Scientist: The target is a helix-turn-helix transcriptional regulator from Limosilactobacillus, possibly just one domain of it: MVENTIASQIKKYRNSRGWTQSQLADKLSVSKQTISNWETGIKVPRMGSLQKLANLFNVKIGEITNASIKNEVKETKTADLADEDTIFTYEGRQIPPEDLEYMKRLLRGGK

The starting antibody Fv, numbered sequentially along each chain, is: VH: EVQLVESGGVLVKPGGSLKLSCAASGFTFSDHFMSWVRQTPEKRLEWVATINDDGSETYYTDDVKGRFTVSRDNARNNLFLQMSHLRSEDTGIYYCSRFDGTRGFGFWGRGTTLTVSS VL: DIQMTQSPTSLSVSVGETVTITCRISENVNNALAWYQQKEGKSPQLLVYAANKLADGVPSRFSGSGSGTQYSLKINSLQSEDFGNYYCQHYFRMPYTFGGGTKVEIK

Colleague: All the structures and binding outcomes here come from prediction rather than measurement.

Scientist: The first trial is VH Glu57 to Phe, in CDR-H2, where the glutamate rests against Asn15 on a target helix. I claim the variant binds better. Agree or disagree?

Colleague: Agree, it's predicted to bind far better, and it becomes the parent sequence. The ring keeps the Asn15 contact and also reaches the target's Lys12. A broad aromatic face probably covers that helix, including the lysine's hydrocarbon stem, better than a carboxylate can.

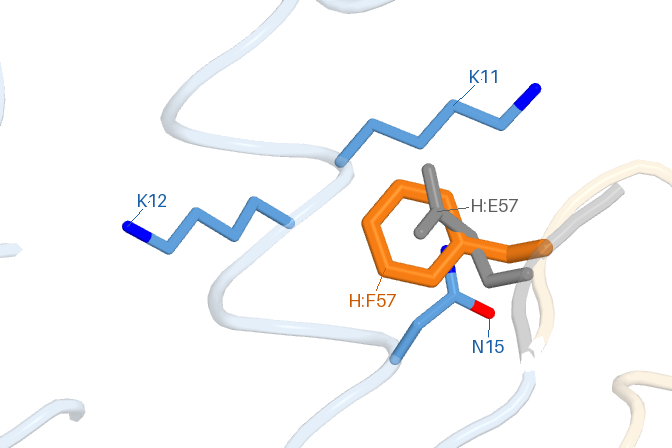
VH Glu57 to Phe beside target Lys11, Lys12 and Asn15, with the old side chain gray, the new one orange and target residues blue. Dashes in these pictures mark polar contacts in a single prediction; the text goes by what most predictions agree on, which may be fewer bonds.

Scientist: VH Phe33, in CDR-H1, lies against the target's Asn15 and the following loop of Gly18, Trp19 and Thr20. Would Phe33 to Thr tighten or loosen the grip?

Colleague: Loosen it greatly, by prediction. No reliable binding arrangement emerges. Threonine is probably too short to span the surface the ring covers.

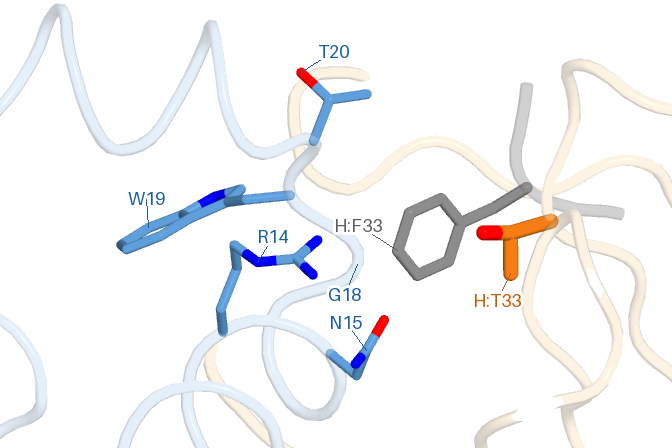
VH Phe33 to Thr, with target Arg14, Asn15 and Gly18 through Thr20.

Scientist: Rate this combination: VH Phe33 to Ala, VH Phe57 to Glu and VL Arg93 to Phe. The phenylalanines touch the target's helix and loop, while the CDR-L3 arginine only grazes its Ser16 and Arg17.

Colleague: Very harmful, most likely, and the antibody's placement becomes uncertain. Removing both VH rings plausibly strips away much of the packing, though the VL substitution's effect can't be separated out.

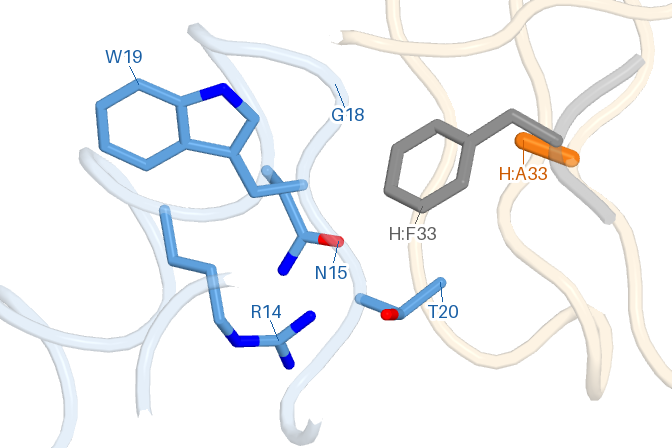
VH Phe33 to Ala, laid onto the earlier design's pose, with target Arg14, Asn15 and Gly18 through Thr20.

Scientist: Next is VH Phe33 to Arg alone, replacing the ring that meets the target's Asn15 and loop. Suppose I claim it binds better?

Colleague: I disagree; predicted binding is far worse, with no dependable model of the complex. Length alone apparently can't replace the ring, and a positive charge may be unwelcome near the target's Arg14.

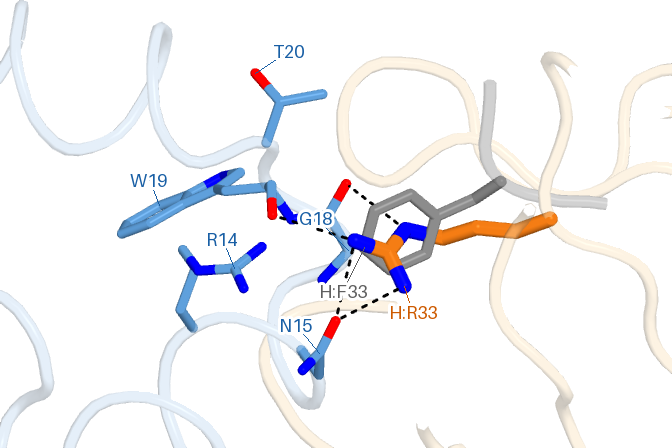
VH Phe33 to Arg, with target Arg14, Asn15 and Gly18 through Thr20.

Scientist: Would VH Tyr59 to Ile with VL Phe92 to Asn tighten or loosen the hold? The CDR-H2 tyrosine touches the target's Ser16. The CDR-L3 phenylalanine leans on its Arg17 and Asn58, and makes a backbone hydrogen bond to Arg17.

Colleague: Neither, likely. The prediction is about level, so the parent sequence stays. Ile59 makes no lasting contact, and Asn92 loses the packing but keeps the backbone bond. That suggests neither ring is essential in this setting.

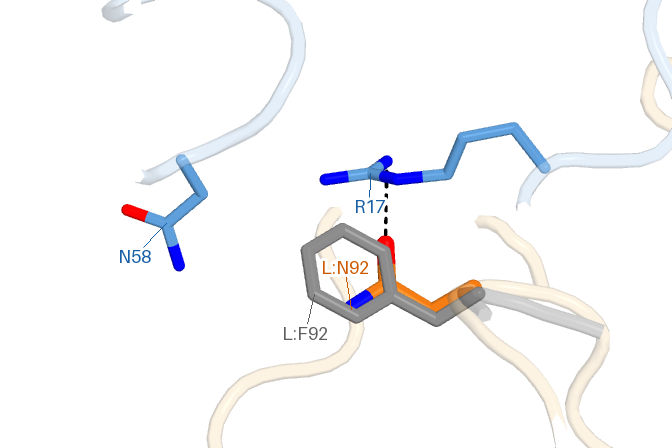
VL Phe92 to Asn, with target Arg17 and Asn58.

Scientist: How do you rate VH Phe99 to Thr with VH Gly101 to Leu, in CDR-H3? Phe99 sits against the target's Gly18, and Gly101 hydrogen-bonds to that residue, backbone to backbone.

Colleague: Probably very harmful; the prediction can't place the antibody with confidence. Threonine offers less surface, and leucine may crowd a spot where the backbones approach closely. Either could be responsible.

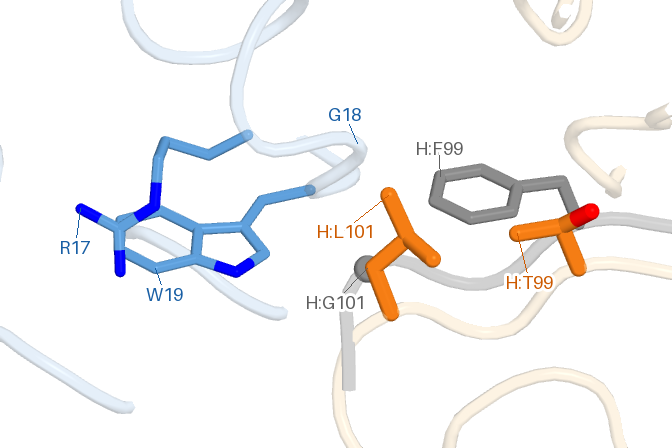
VH Phe99 to Thr and Gly101 to Leu, with target Arg17, Gly18 and Trp19.

Scientist: Take VH Phe33 to Trp, at the target's Asn15 and loop, with VH Ser56 to Lys, where the CDR-H2 serine hydrogen-bonds to the target's Lys11. My claim is better binding. Agree?

Colleague: No, it's expected to bind much worse, and no trustworthy arrangement appears. Tryptophan may be too bulky, and the new lysine could repel Lys11, but this trial can't distinguish the two.

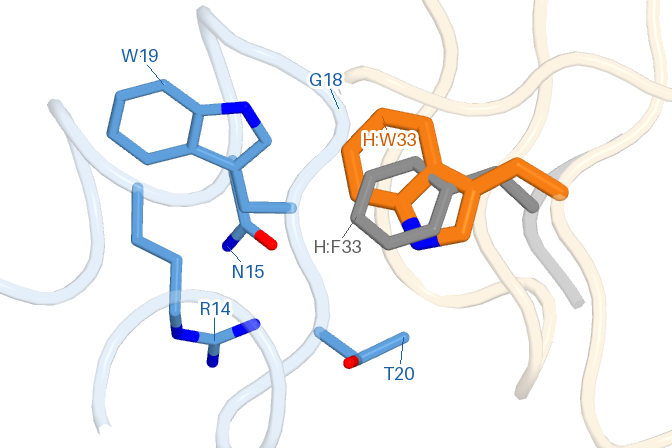
VH Phe33 to Trp, with target Arg14, Asn15 and Gly18 through Thr20.

Scientist: Now VL Ala32 to Asp and VL Phe92 to Tyr. The CDR-L1 alanine has no regular contact, while Phe92 touches the target's Arg17 and Asn58. Tighter or looser?

Colleague: Tighter, the prediction says, and both substitutions enter the parent sequence. Asp32 forms a salt bridge with Arg17. Tyr92 keeps the backbone bond to Arg17 and adds a hydrogen bond to Asn58, presumably through its hydroxyl. Both give a polar target residue a suitable partner, so either or both could explain the gain.

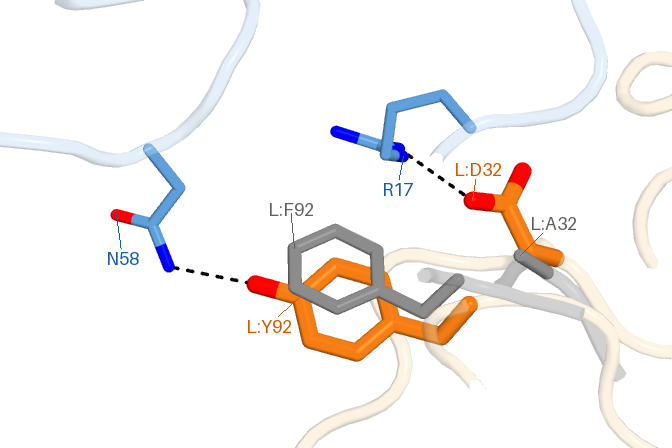
VL Ala32 to Asp and Phe92 to Tyr, with target Arg17 and Asn58.

Scientist: Rate VH Gly101 to Glu with VL Tyr92 to Phe. The glycine's backbone now bonds to the target's Gly18 and Trp19, and the tyrosine bonds to its Arg17 and Asn58.

Colleague: Strongly harmful, most likely. Glu101 touches Trp19 and hydrogen-bonds to the target's Gln23, but both of the glycine's bonds vanish. Phe92 trades the Asn58 bond for packing. Small contacts form elsewhere, yet VH Phe57 loses touch with the target's Lys11 and Lys12. I suspect a side chain at 101 shifts the fit, since earlier parents accommodate Phe92, but it isn't tested alone.

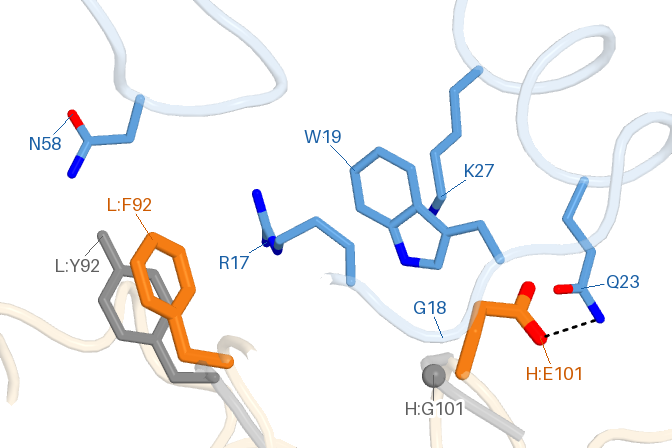
VH Gly101 to Glu and VL Tyr92 to Phe, with target Arg17, Gly18, Trp19, Gln23, Lys27 and Asn58.

Scientist: VH Phe57 covers the target's Lys11, Lys12 and Asn15 in this parent sequence. I claim Phe57 to Thr binds better. Agree or disagree?

Colleague: Disagree; it's modelled as far weaker. Threonine touches Asn15 and even hydrogen-bonds to it, but reaches neither lysine, and VH Thr102 loses contact with the target's Gln23. One added hydrogen bond apparently can't repay the ring's coverage.

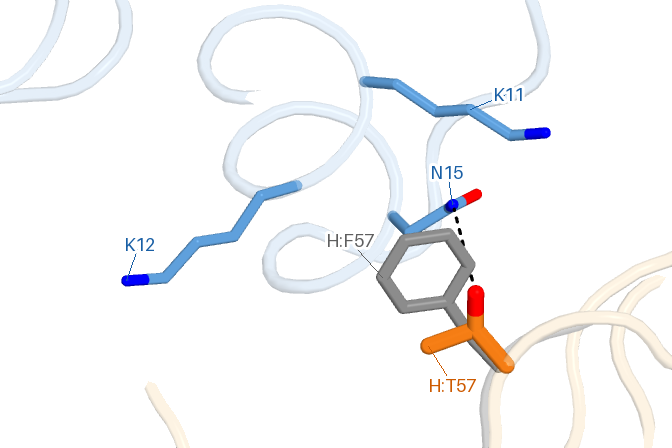
VH Phe57 to Thr, with target Lys11, Lys12 and Asn15.

Scientist: What would VH Phe33 to Trp with VH Asp54 to Ile do to the grip? Phe33 spans the target's Asn15 and loop, and Asp54, in CDR-H2, just brushes its Lys11.

Colleague: Loosen it a great deal, as computed. Trp33 keeps Asn15 and Gly18 but loses Trp19 and Thr20, and Ile54 has no consistent contact. VL Met94 gains a backbone bond to the target's Ser16, but VH Asn52 lets go of Asn15, and VH Phe57 of Lys11. The larger ring may displace its neighbors, though losing a negative charge near Lys11 could also matter.

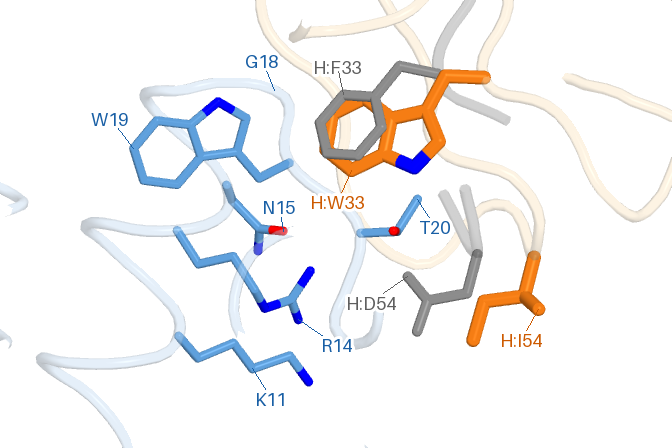
VH Phe33 to Trp and Asp54 to Ile, with target Lys11, Arg14, Asn15 and Gly18 through Thr20.

Scientist: Rate VH Asn52 to Ser, VH Phe57 to Leu and VL Asp32 to Tyr. On the target, Asn52 hydrogen-bonds to Asn15, Phe57 covers Lys11, Lys12 and Asn15, and Asp32 pairs with Arg17.

Colleague: Likely very harmful, with no convincing complex predicted. Serine is shorter, leucine lacks the flat face, and tyrosine can't form a salt bridge. Any of these could contribute.

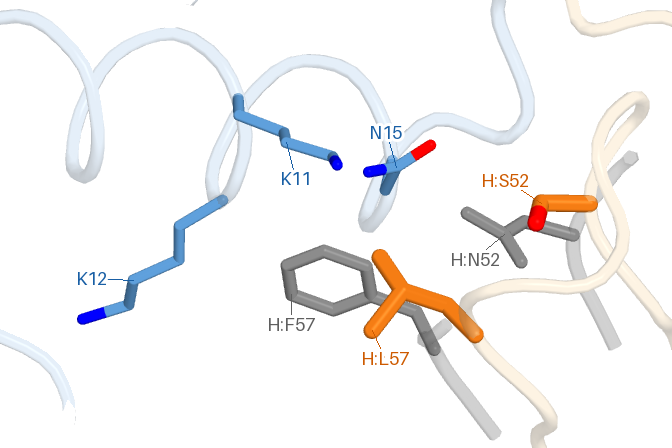
VH Asn52 to Ser and Phe57 to Leu, with target Lys11, Lys12 and Asn15.

Scientist: Consider VH Phe33 to Ala, VH Phe57 to Glu and VL Tyr92 to Phe. The VH rings flank the target's Asn15, and the tyrosine bonds to its Arg17 and Asn58. Do you agree that this binds better?

Colleague: I disagree; predicted binding falls sharply, and the placement is unreliable. This echoes the earlier removal of both rings, and suggests that having VL Asp32 can't make up for it.

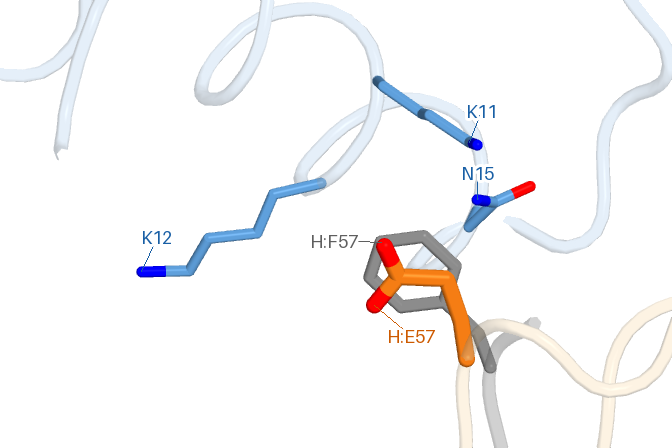
VH Phe57 to Glu, with target Lys11, Lys12 and Asn15.

Scientist: Would VH Ser56 to Leu, Phe57 to Ile and Tyr59 to Ile tighten or loosen things? Ser56 now only skims the target's Lys11, and Phe57 covers both lysines and Asn15. Tyr59 touches Asn15 and Ser16, hydrogen-bonding to the latter's backbone.

Colleague: The prediction is much looser. Leu56 still only skims Lys11, Ile57 keeps just Asn15, and Ile59 makes no stable contact. Since an earlier variant tolerates Ile59, the lost ring at 57 is my main suspect. Hydrophobicity alone seems insufficient.

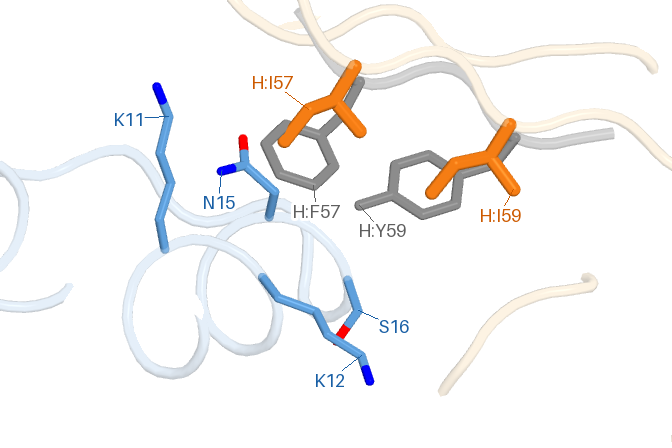
VH Phe57 to Ile and Tyr59 to Ile, with target Lys11, Lys12, Asn15 and Ser16.

Scientist: How would you rate VH Phe33 to Arg with VH Asn52 to Asp? Both original residues meet the target's Asn15, Phe33 also covering the loop and Asn52 supplying a hydrogen bond.

Colleague: Very harmful, most likely, and the binding arrangement is unresolved. Arg33 alone already gives a large predicted loss. Aspartate doesn't rescue it, and its own effect remains unknown.

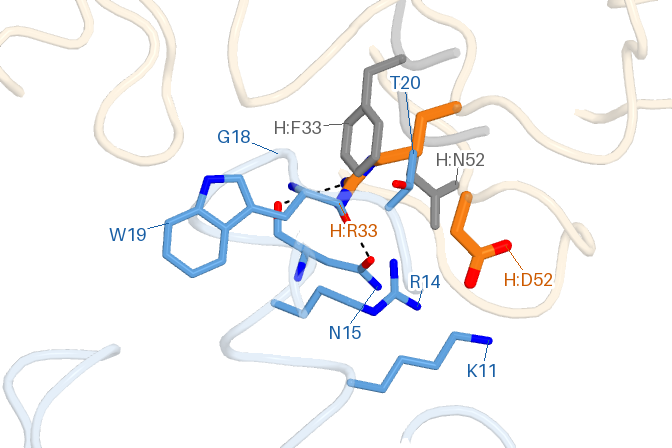
VH Phe33 to Arg and Asn52 to Asp, with target Lys11, Arg14, Asn15 and Gly18 through Thr20.

Scientist: Take VH Ser56 to Asp, VL Asn52 to Ser and VL Tyr96 to Leu. Ser56 grazes the target's Lys11, Asn52 in CDR-L2 has no regular contact, and Tyr96 in CDR-L3 lightly touches the target's Ser16 through Gly18. I claim better binding. Agree or disagree?

Colleague: Agree, it's predicted to bind better, and all three are carried forward. Asp56 forms a salt bridge with Lys11. Neither new VL residue holds a contact, but VL Met94 now nestles against Ser16 and bonds to it, backbone to backbone. The charge pair is an appealing explanation, though the smaller Leu96 might also let its loop settle.

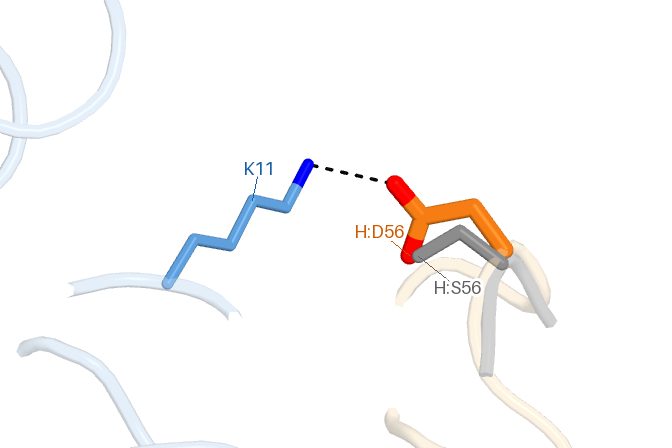
VH Ser56 to Asp, with target Lys11.

Scientist: Which design is best overall?

Colleague: That one, with a confidently modelled interface and far better predicted binding than the start: VH: EVQLVESGGVLVKPGGSLKLSCAASGFTFSDHFMSWVRQTPEKRLEWVATINDDGDFTYYTDDVKGRFTVSRDNARNNLFLQMSHLRSEDTGIYYCSRFDGTRGFGFWGRGTTLTVSS VL: DIQMTQSPTSLSVSVGETVTITCRISENVNNDLAWYQQKEGKSPQLLVYAASKLADGVPSRFSGSGSGTQYSLKINSLQSEDFGNYYCQHYYRMPLTFGGGTKVEIK

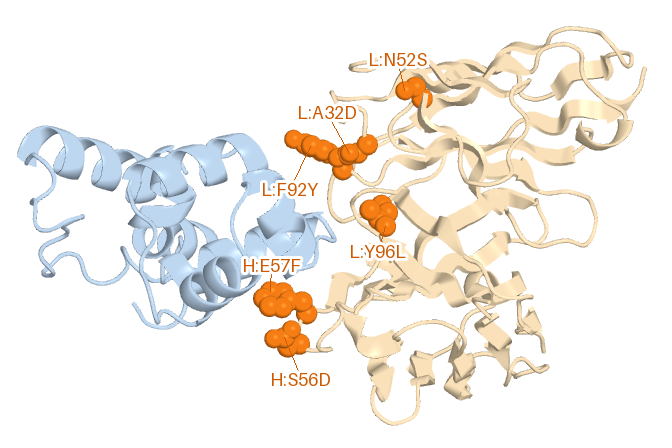
The whole final complex, with the target pale blue, the binder pale orange and side chains that differ from the start as orange spheres.

Scientist: So what does this target want from a binder?

Colleague: The predictions favor phenylalanine at VH 57, across the target's Lys11, Lys12 and Asn15, and at VH 33, across Asn15 and the following loop. Those positions have the clearest evidence, from single substitutions. They also favor keeping VH Asn52 bonded to Asn15, and VH Phe99 and Gly101 close against Gly18, although these change only in combinations.

Around that core, the favored designs answer positive charges with aspartates, VH Asp56 for Lys11 and VL Asp32 for Arg17, and offer Asn58 a hydrogen bond from VL Tyr92. The predictions argue against replacing either key phenylalanine, adding a side chain at VH 101, or giving up broad packing and backbone bonds for one new side-chain hydrogen bond.